# Antibody mutants against a multi-ubiquitin domain-containing protein

The target is a multi-ubiquitin domain-containing protein from Actinomycetes.

Target sequence: MTAVSQELSKKKKDKEYKVVINGTETFLEHDRITYEELGELAFPGHDPAAMFTVTYRHADPSHGGKASGTLVAGESVKVKKKGTEFHVRLTTRS

Starting Fv, with heavy (HC) and light (LC) chains each numbered sequentially: VH: EVQLVQSGAEVKKPGSSVKVSCKASGGTFSGSVISWVRQAPGQGLEWMGGILPNHGKANYAQKFQGRVTITADESTSTAYMELSSLRSEDTAVYYCARIPFTLERDRGISWGQGTLVTVSS VL: NFMLTQPHSVSESPGKTVTISCTRSSGSIDSANVYWYQQRPGSAPTTVIYRDDERPSGVPDRFSGSIDSSSNSASLTISGLKTEDEADYYCQSYDVDLNIRVFGGGTKLTVL

Backbone model:
């Protein structure tokens, strides 16, 4: 493998953000994901009024974020190139 | 394969509004953003805005802020773009495009067939 | 936000190779994926390259995409040109800070 071939392969990976959502590997287009996007990925076709419990760990804490915590509606979190994990549950609170 | 089918051509007078629809067929909007892009005659592609359909979270290009409203109806898998206070320079073909926000779901962007909106007095 | 600059037109003979550039004005070309669209007159755009250098199913392997970080640009290369390749070509990328999509101005390819 030439140095040019290695650099091209490395460049392609540098634009990938590998996260784990409920145990499933998912690759994101960029380094941010919202509560709503996580709900969509975890529960495709969910009721528009659905609510989720979203927890995360190994996120990117830069720009005022936290490495772990919870997300509520309207919030987002910055993810690392790899290792960021999410747990998403449907919640029923009546 | 998801296909996007848009509403038919419209002729509008200046000062009025137009609402163009974009319906998913053979699938849903799941895991994607629906973008609206327009193209004036002889001109290039211009991004207007987009929406995450299940949650109604819309985002707009600054040029159109205040004049464009993008919405979605998940029960019918249909997105809408409404442009108000129409002028002759708004004469264009309006496209919807389905853009995945994950790399593993889709290999490319799906485009609607386009909707010609003609604004004339 | 940034602009993506493309040449207004390019031309080349059948069987030859053409390269269409797409230069990002600010921020790094490497910060988001680049897409390339082909548009024939009267038709909707179709994707010929996604994620910098990937081809959708049905796109001939004579279409290729590349990134040059040193010139802050992307390129679409079409080898073995055919008259059917005559179209407008647009690059597109994403401004992750503003959450907007940016299109290049488009390039008219003429196959002489």
């Amino acid at each position: 493998m030439t140095a040019v071939s290695q650099e091209l392969s490395k460049k392609k990976k540098d634009k990938e953000y590998k996260v784990v959502i409920n145990g499933t590997e998912t690759f994101l287009e960029h380094d941010r994901i919202t509560y709503e996007e996580l709900g969509e990925l975890a529960f495709p076709g969910h009721d528009p009024a659905a609510m989720f419990t979203v927890t995360y760990r190994h996120a990117d804490p830069s720009h005022g974020g936290k490495a772990s915590g919870t997300l509520v509606a309207g919030e987002s979190v910055k993810v690392k190139k790899k290792g960021t994990e999410f747990h998403v549950r449907l919640t029923t609170r009546s | 394969e998801v296909q996007l089918v848009q509403s038919g051509a419209e002729v509008k007078k200046p000062g009025s509004s137009v609402k163009v629809s974009c319906k998913a067929s053979g699938g849903t909007f799941s895991g994607s953003v629906i973008s609206w892009v327009r193209q004036a005659p002889g001109q290039g592609l211009e991004w207007m805005g987009g929406i995450l359909p299940n949650h109604g979270k819309a985002n707009y290009a600054q040029k159109f802020q205040g004049r464009v409203t993008i919405t979605a109806d998940e029960s019918t898998s249909t997105a809408y773009m409404e442009l108000s206070s129409l002028r002759s320079e708004d004469t264009a073909v309006y496209y919807c495009a389905r853009i995945p926000f994950t790399l593993e779901r889709d290999r490319g962007i799906s485009w609607g067939q386009g909707t010609l909106v003609t604004v004339s007095s | 936000n940034f602009m993506l600059t493309q040449p207004h037109s390019v031309s080349e003979s059948p069987g030859k190779t053409v390269t269409i550039s797409c230069t990002r004005s600010s921020g790094s070309i490497d910060s988001a994926n680049v897409y390339w669209y082909q548009q024939r007159p009267g038709s909707a755009p179709t994707t010929v390259i996604y994620r910098d250098d990937e081809r959708p199913s049905g796109v001939p392997d004579r279409f290729s995409g590349s990134i040059d970080s040193s010139s802050n640009s992307a390129s679409l290369t079409i080898s073995g040109l055919k008259t059917e390749d005559e179209a407008d070509y647009y690059c597109q990328s994403y401004d992750v800070d503003l959450n907007i999509r940016v299109f290049g101005g488009g390039t008219k390819l003429t196959v002489l």

All structures and outcomes here are computed predictions, and none has been measured in an experiment.

## The light-chain loops and CDR-H3

Q: How do LC S31F and LC Y94H together affect binding to the target?

A: The effect is neutral: predicted binding is about the same. In CDR-L1, S31 only grazes target K15, and the larger phenylalanine only grazes target Y17. In CDR-L3, histidine rests against target H30 as tyrosine does, so one ring seems able to stand in for the other. The starting design remains the baseline.

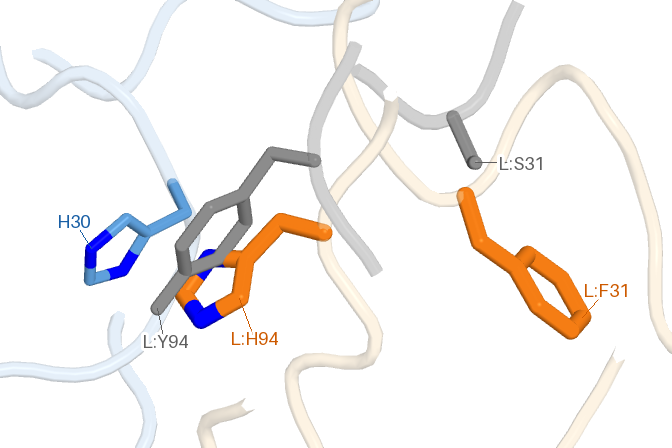
LC Y94H and LC S31F with target H30, showing old side chains in gray, new ones in orange and the target in blue. Dashes in these pictures mark polar contacts in a single prediction; some don't hold up in repeat predictions, and the text doesn't count them.

Q: Would swapping the baseline for the HC F101L mutant improve binding?

A: Yes, an improvement is predicted. Both side chains reach from CDR-H3 to target E37, E40 and L41, all in a helix, although the mutant loses a backbone hydrogen bond with target E29. The smaller, more flexible leucine may fit this surface more easily than a rigid ring. This mutant becomes the baseline.

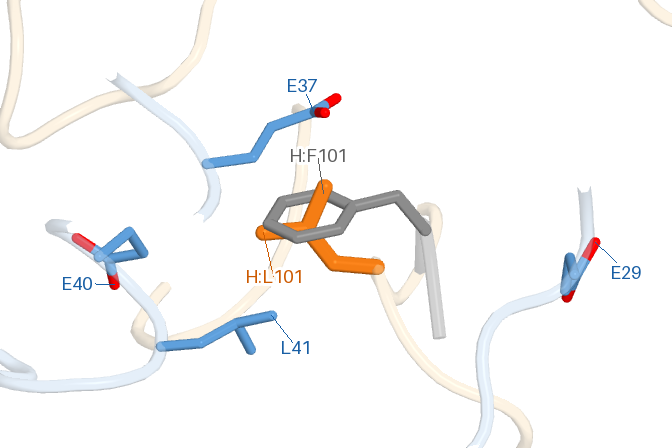
HC F101L with target E29, E37, E40 and L41.

Q: Does HC L103R favour binding or disfavour it?

A: Neither, the prediction suggests. L103 in CDR-H3 lies against target E16, F27, L28 and E29, and its backbone pairs with that of F27. Arginine keeps the pairing and the F27 contact, and trades the other packing for a salt bridge to E16 and a backbone hydrogen bond to E29. Gains and losses may cancel, and the baseline stands.

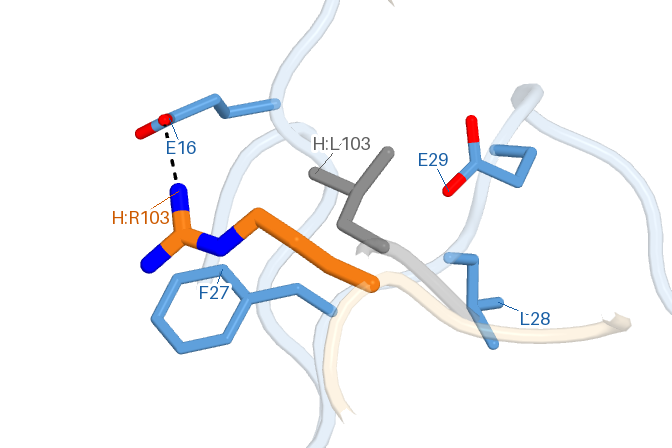
HC L103R with target E16, F27, L28 and E29.

## CDR-L2 and CDR-H1

Q: What is the effect of LC D53W on binding?

A: It is neutral: modelled binding hardly changes. D53 in CDR-L2 touches target K12, and tryptophan extends to target K11 as well. Covering more of these lysines, whose side chains are typically mobile, seems to add little. The baseline keeps D53.

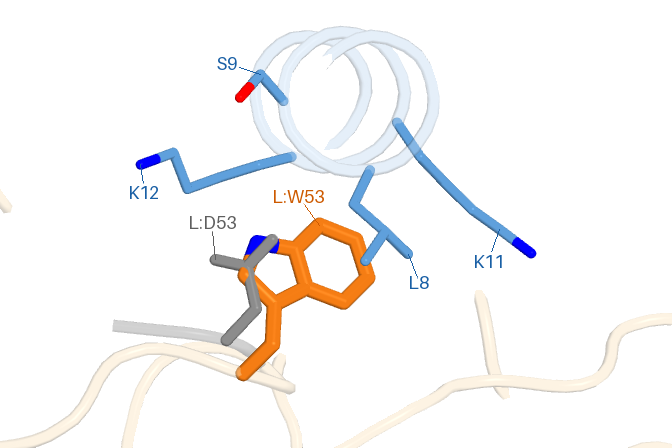
LC D53W with target L8, S9, K11 and K12.

Q: Would the HC F29L mutant be a step up from the baseline?

A: No, it is a predicted setback. Either residue at this CDR-H1 position only brushes target E40, so the contacts do not explain the result. Phenylalanine here often supports the shape of an antibody's loop, which leucine may do less well. F29 stays.

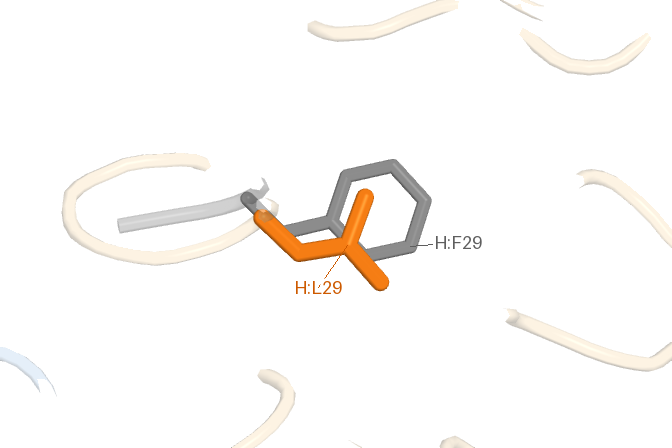
HC F29L, with no target residue near enough to be drawn.

## Around the target's strand and helix

Q: Does combining HC L103N with LC E54S favour binding or disfavour it?

A: It disfavours predicted binding. Asparagine gives up leucine's packing and its backbone bond with target F27, leaving only a faint touch on that residue. LC position 54 has no lasting target contact before or after. New CDR-L1 contacts with target Y17, H30 and D31 apparently fail to compensate. L103N is the likelier cause, though the pair does not isolate it, and neither mutation is kept.

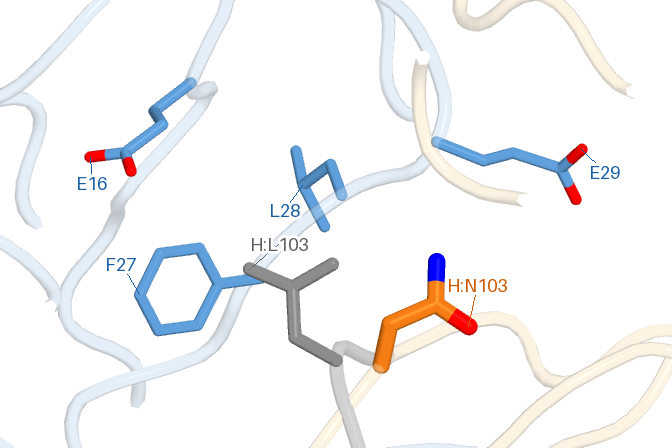
HC L103N with target E16, F27, L28 and E29.

Q: How would you characterise the joint effect of HC E104N and LC N33V?

A: Favourable: computed binding improves. HC E104 has no stable partner on the target, whereas asparagine hydrogen-bonds to the backbone of target E25 and F27. Its amide can both donate and accept hydrogen bonds, which suits an exposed strand.

LC position 33 shifts from target K15 to target E16 and E29, and forms a backbone bond with E29. Elsewhere, LC R101 gains a salt bridge to target E29 and HC N54 meets target P48, while HC T102 leaves target T26. Neither mutation can be credited alone, and both enter the baseline.

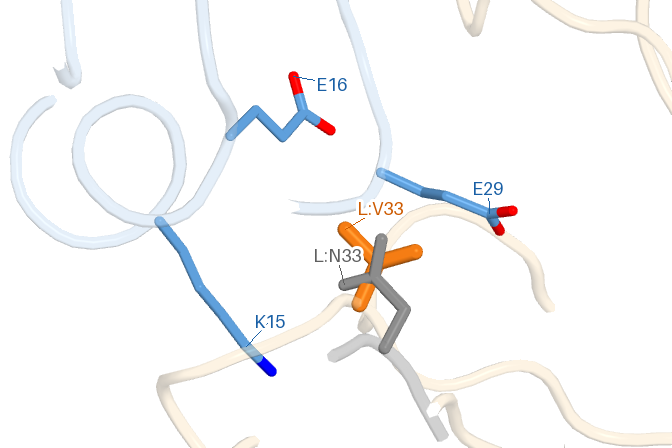
LC N33V with target K15, E16 and E29.

Q: Would replacing this baseline with the HC L101F mutant improve binding?

A: No, a large setback is predicted. The restored phenylalanine meets the same target residues as leucine: E37, E40 and L41. Nearby, HC N54 loses target P48, while HC S30 bonds to target E40 and HC T102 regains target T26. These shifts do not readily explain so large a drop, but leucine is now preferred in two backgrounds, perhaps for its shape. L101 stays.

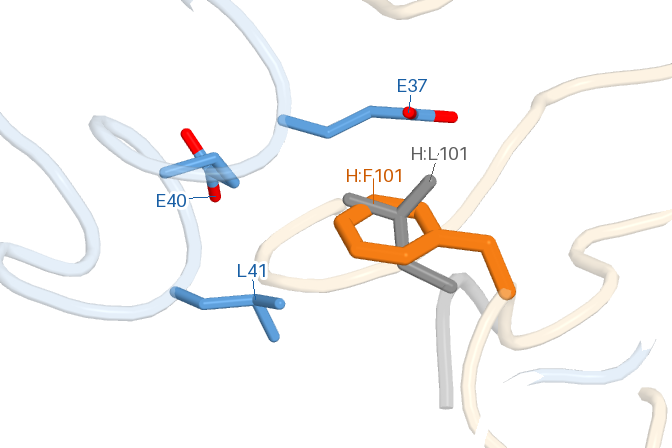
HC L101F with target E37, E40 and L41.

Q: Does LC V33L help binding or hinder it?

A: It hinders binding in the prediction. Leucine still touches target E29, but loses the backbone bond to it and contacts target K15 in place of E16. Several HC contacts also shift. The shorter, beta-branched valine may let the two backbones approach more closely, and the baseline retains it.

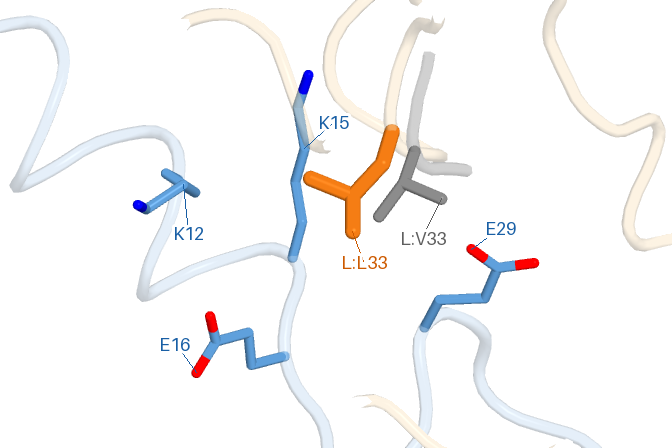
LC V33L with target K12, K15, E16 and E29.

Q: What effect does HC T102S have on binding?

A: A favourable one: binding is predicted to improve. Threonine hydrogen-bonds to the backbone of target F27 and leans on target L41, while serine only skims these two and target T26. A salt bridge between LC E54 and target K12 also disappears, so the contacts do not account for the gain. Removing a methyl group might ease crowding in CDR-H3. S102 joins the baseline.

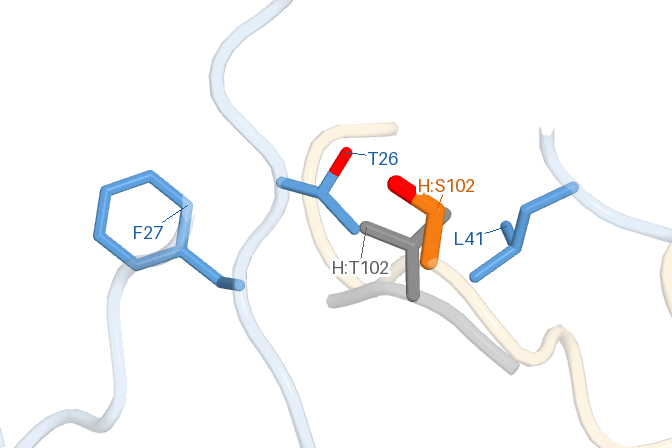
HC T102S with target T26, F27 and L41.

## The target's loops at H30 and H46

Q: Would the LC Y94T mutant improve on the baseline?

A: No, the prediction is a setback. Tyrosine rests against target H30, whereas the short threonine loses that contact and scarcely reaches target E29. LC V33 also loses its backbone bond to E29 and LC R51 leaves target F27, although LC E54 regains its bridge to target K12. Since histidine is tolerated here alongside LC S31F, a ring that reaches H30 may be what matters. Y94 stays.

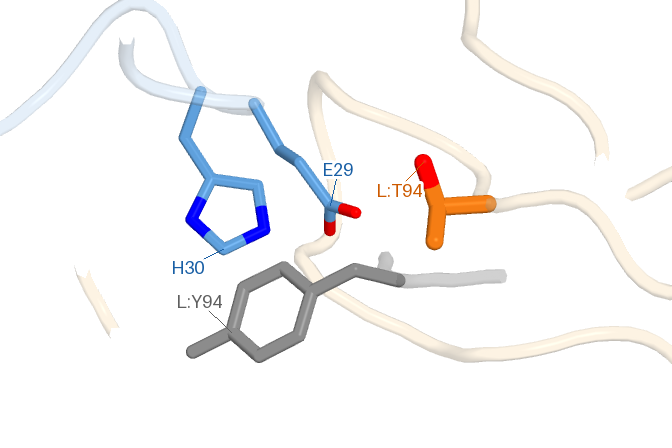
LC Y94T with target E29 and H30.

Q: Do HC N54I and HC H55K together favour binding or disfavour it?

A: Neither, it seems: predicted binding is about level. In CDR-H2, N54 and H55 both hydrogen-bond to target H46, and H55 also bonds to the backbone of target E36. In the mutant those bonds are gone. Isoleucine nestles against target G45, H46 and P48, while lysine runs along target E36, H46 and F52 and bonds to the backbone of target P48 and A50. The two arrangements appear comparable, and the baseline is unchanged.

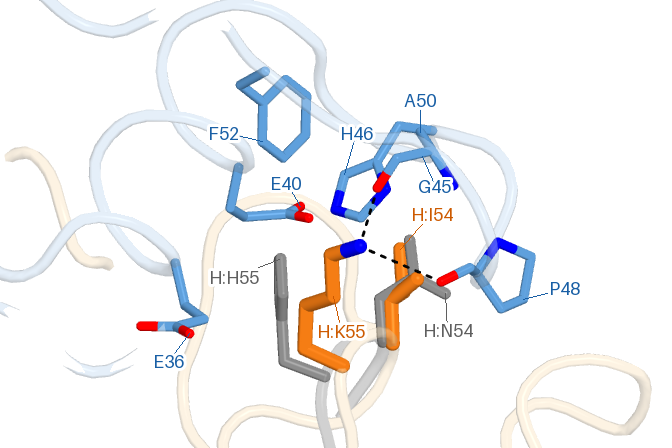
HC N54I and HC H55K with target E36, G45, H46, P48, A50 and F52.

## Around target E16 and F27

Q: How would you characterise the effect of HC L103K?

A: Strongly unfavourable: predicted binding suffers badly. Lysine keeps the backbone pairing with target F27 and gains a salt bridge to target E16, but gives up leucine's contact with target E29. HC S30 also loses its bond to the backbone of target G45, and LC R51 loses target F27.

Charge alone is an unlikely cause, since arginine is tolerated here in an earlier baseline. Leucine and arginine both engage E29 while lysine and asparagine do not, which may matter, though the backgrounds differ. L103 stays.

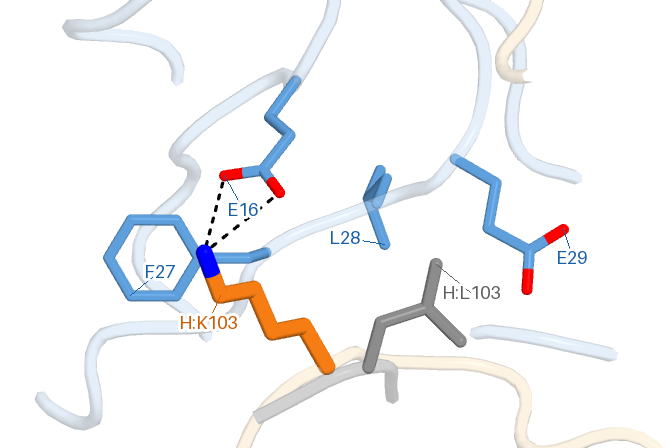
HC L103K with target E16, F27, L28 and E29.

Q: Would trading the baseline for the LC R51T mutant improve binding?

A: No, a setback is expected. R51 in CDR-L2 forms a salt bridge with target E16 and lies against target F27. Threonine touches E16, but has no charge to pair with it and falls short of F27. HC R107 picks up a bridge to E16 and HC L103 packs more widely, while HC S30 loses its bond to target G45 and LC Y35 its packing against target E29. The mutation is not kept.

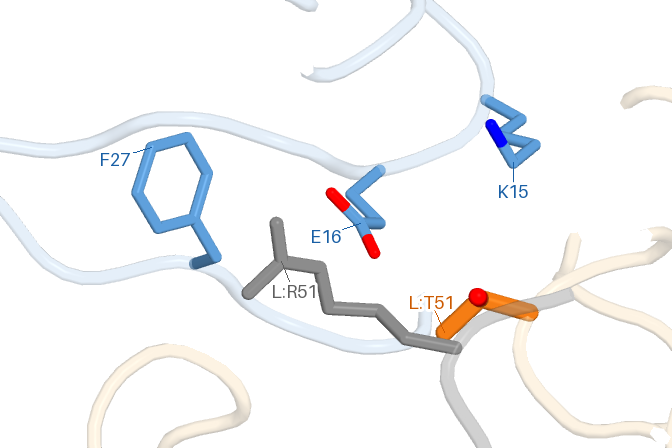
LC R51T with target K15, E16 and F27.

Q: Does LC R51L favour binding or disfavour it?

A: It strongly disfavours modelled binding. Like threonine, leucine touches target E16 without the salt bridge or the contact with target F27, and HC S30 again loses target G45. This time no HC residue supplies a replacement bridge. Leaving an acid unpaired beside a hydrophobic side chain may explain the larger penalty. R51 stays.

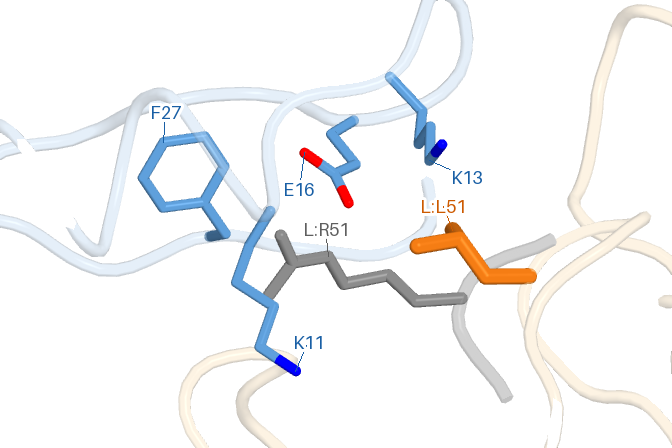
LC R51L with target K11, K13, E16 and F27.

## The whole interface

The best design overall carries HC F101L, T102S and E104N with LC N33V. Its predicted binding is far better than that of the starting design, and its interface is modelled with confidence.

Its sequence: VH: EVQLVQSGAEVKKPGSSVKVSCKASGGTFSGSVISWVRQAPGQGLEWMGGILPNHGKANYAQKFQGRVTITADESTSTAYMELSSLRSEDTAVYYCARIPLSLNRDRGISWGQGTLVTVSS VL: NFMLTQPHSVSESPGKTVTISCTRSSGSIDSAVVYWYQQRPGSAPTTVIYRDDERPSGVPDRFSGSIDSSSNSASLTISGLKTEDEADYYCQSYDVDLNIRVFGGGTKLTVL

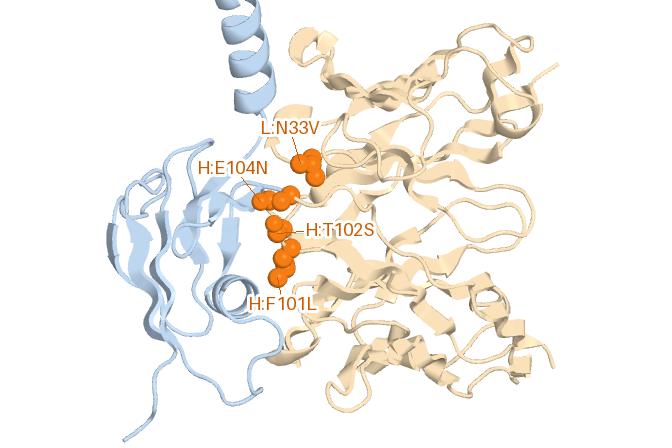
The final complex, with the target in pale blue, the binder in pale orange and side chains that differ from the start as orange spheres.

The predictions favour a CDR-H3 that spans the target's helix and strand. That means leucine at HC 101 against target E37, E40 and L41, a small serine at HC 102, and leucine at HC 103, whose backbone pairs with target F27. An amide at HC 104 for the strand's backbone is favoured jointly with a compact valine at LC 33 beside target E29.

Around this core, they favour a long, positive arginine at LC 51 for target E16 and F27, a ring at LC 94 for target H30, and phenylalanine at HC 29. LC 31, LC 53 and the HC 54 and 55 pair tolerate the mutations tried.

They weigh against phenylalanine at HC 101, lysine and probably asparagine at HC 103, leucine at LC 33 or HC 29, threonine at LC 94, and shorter, uncharged side chains at LC 51.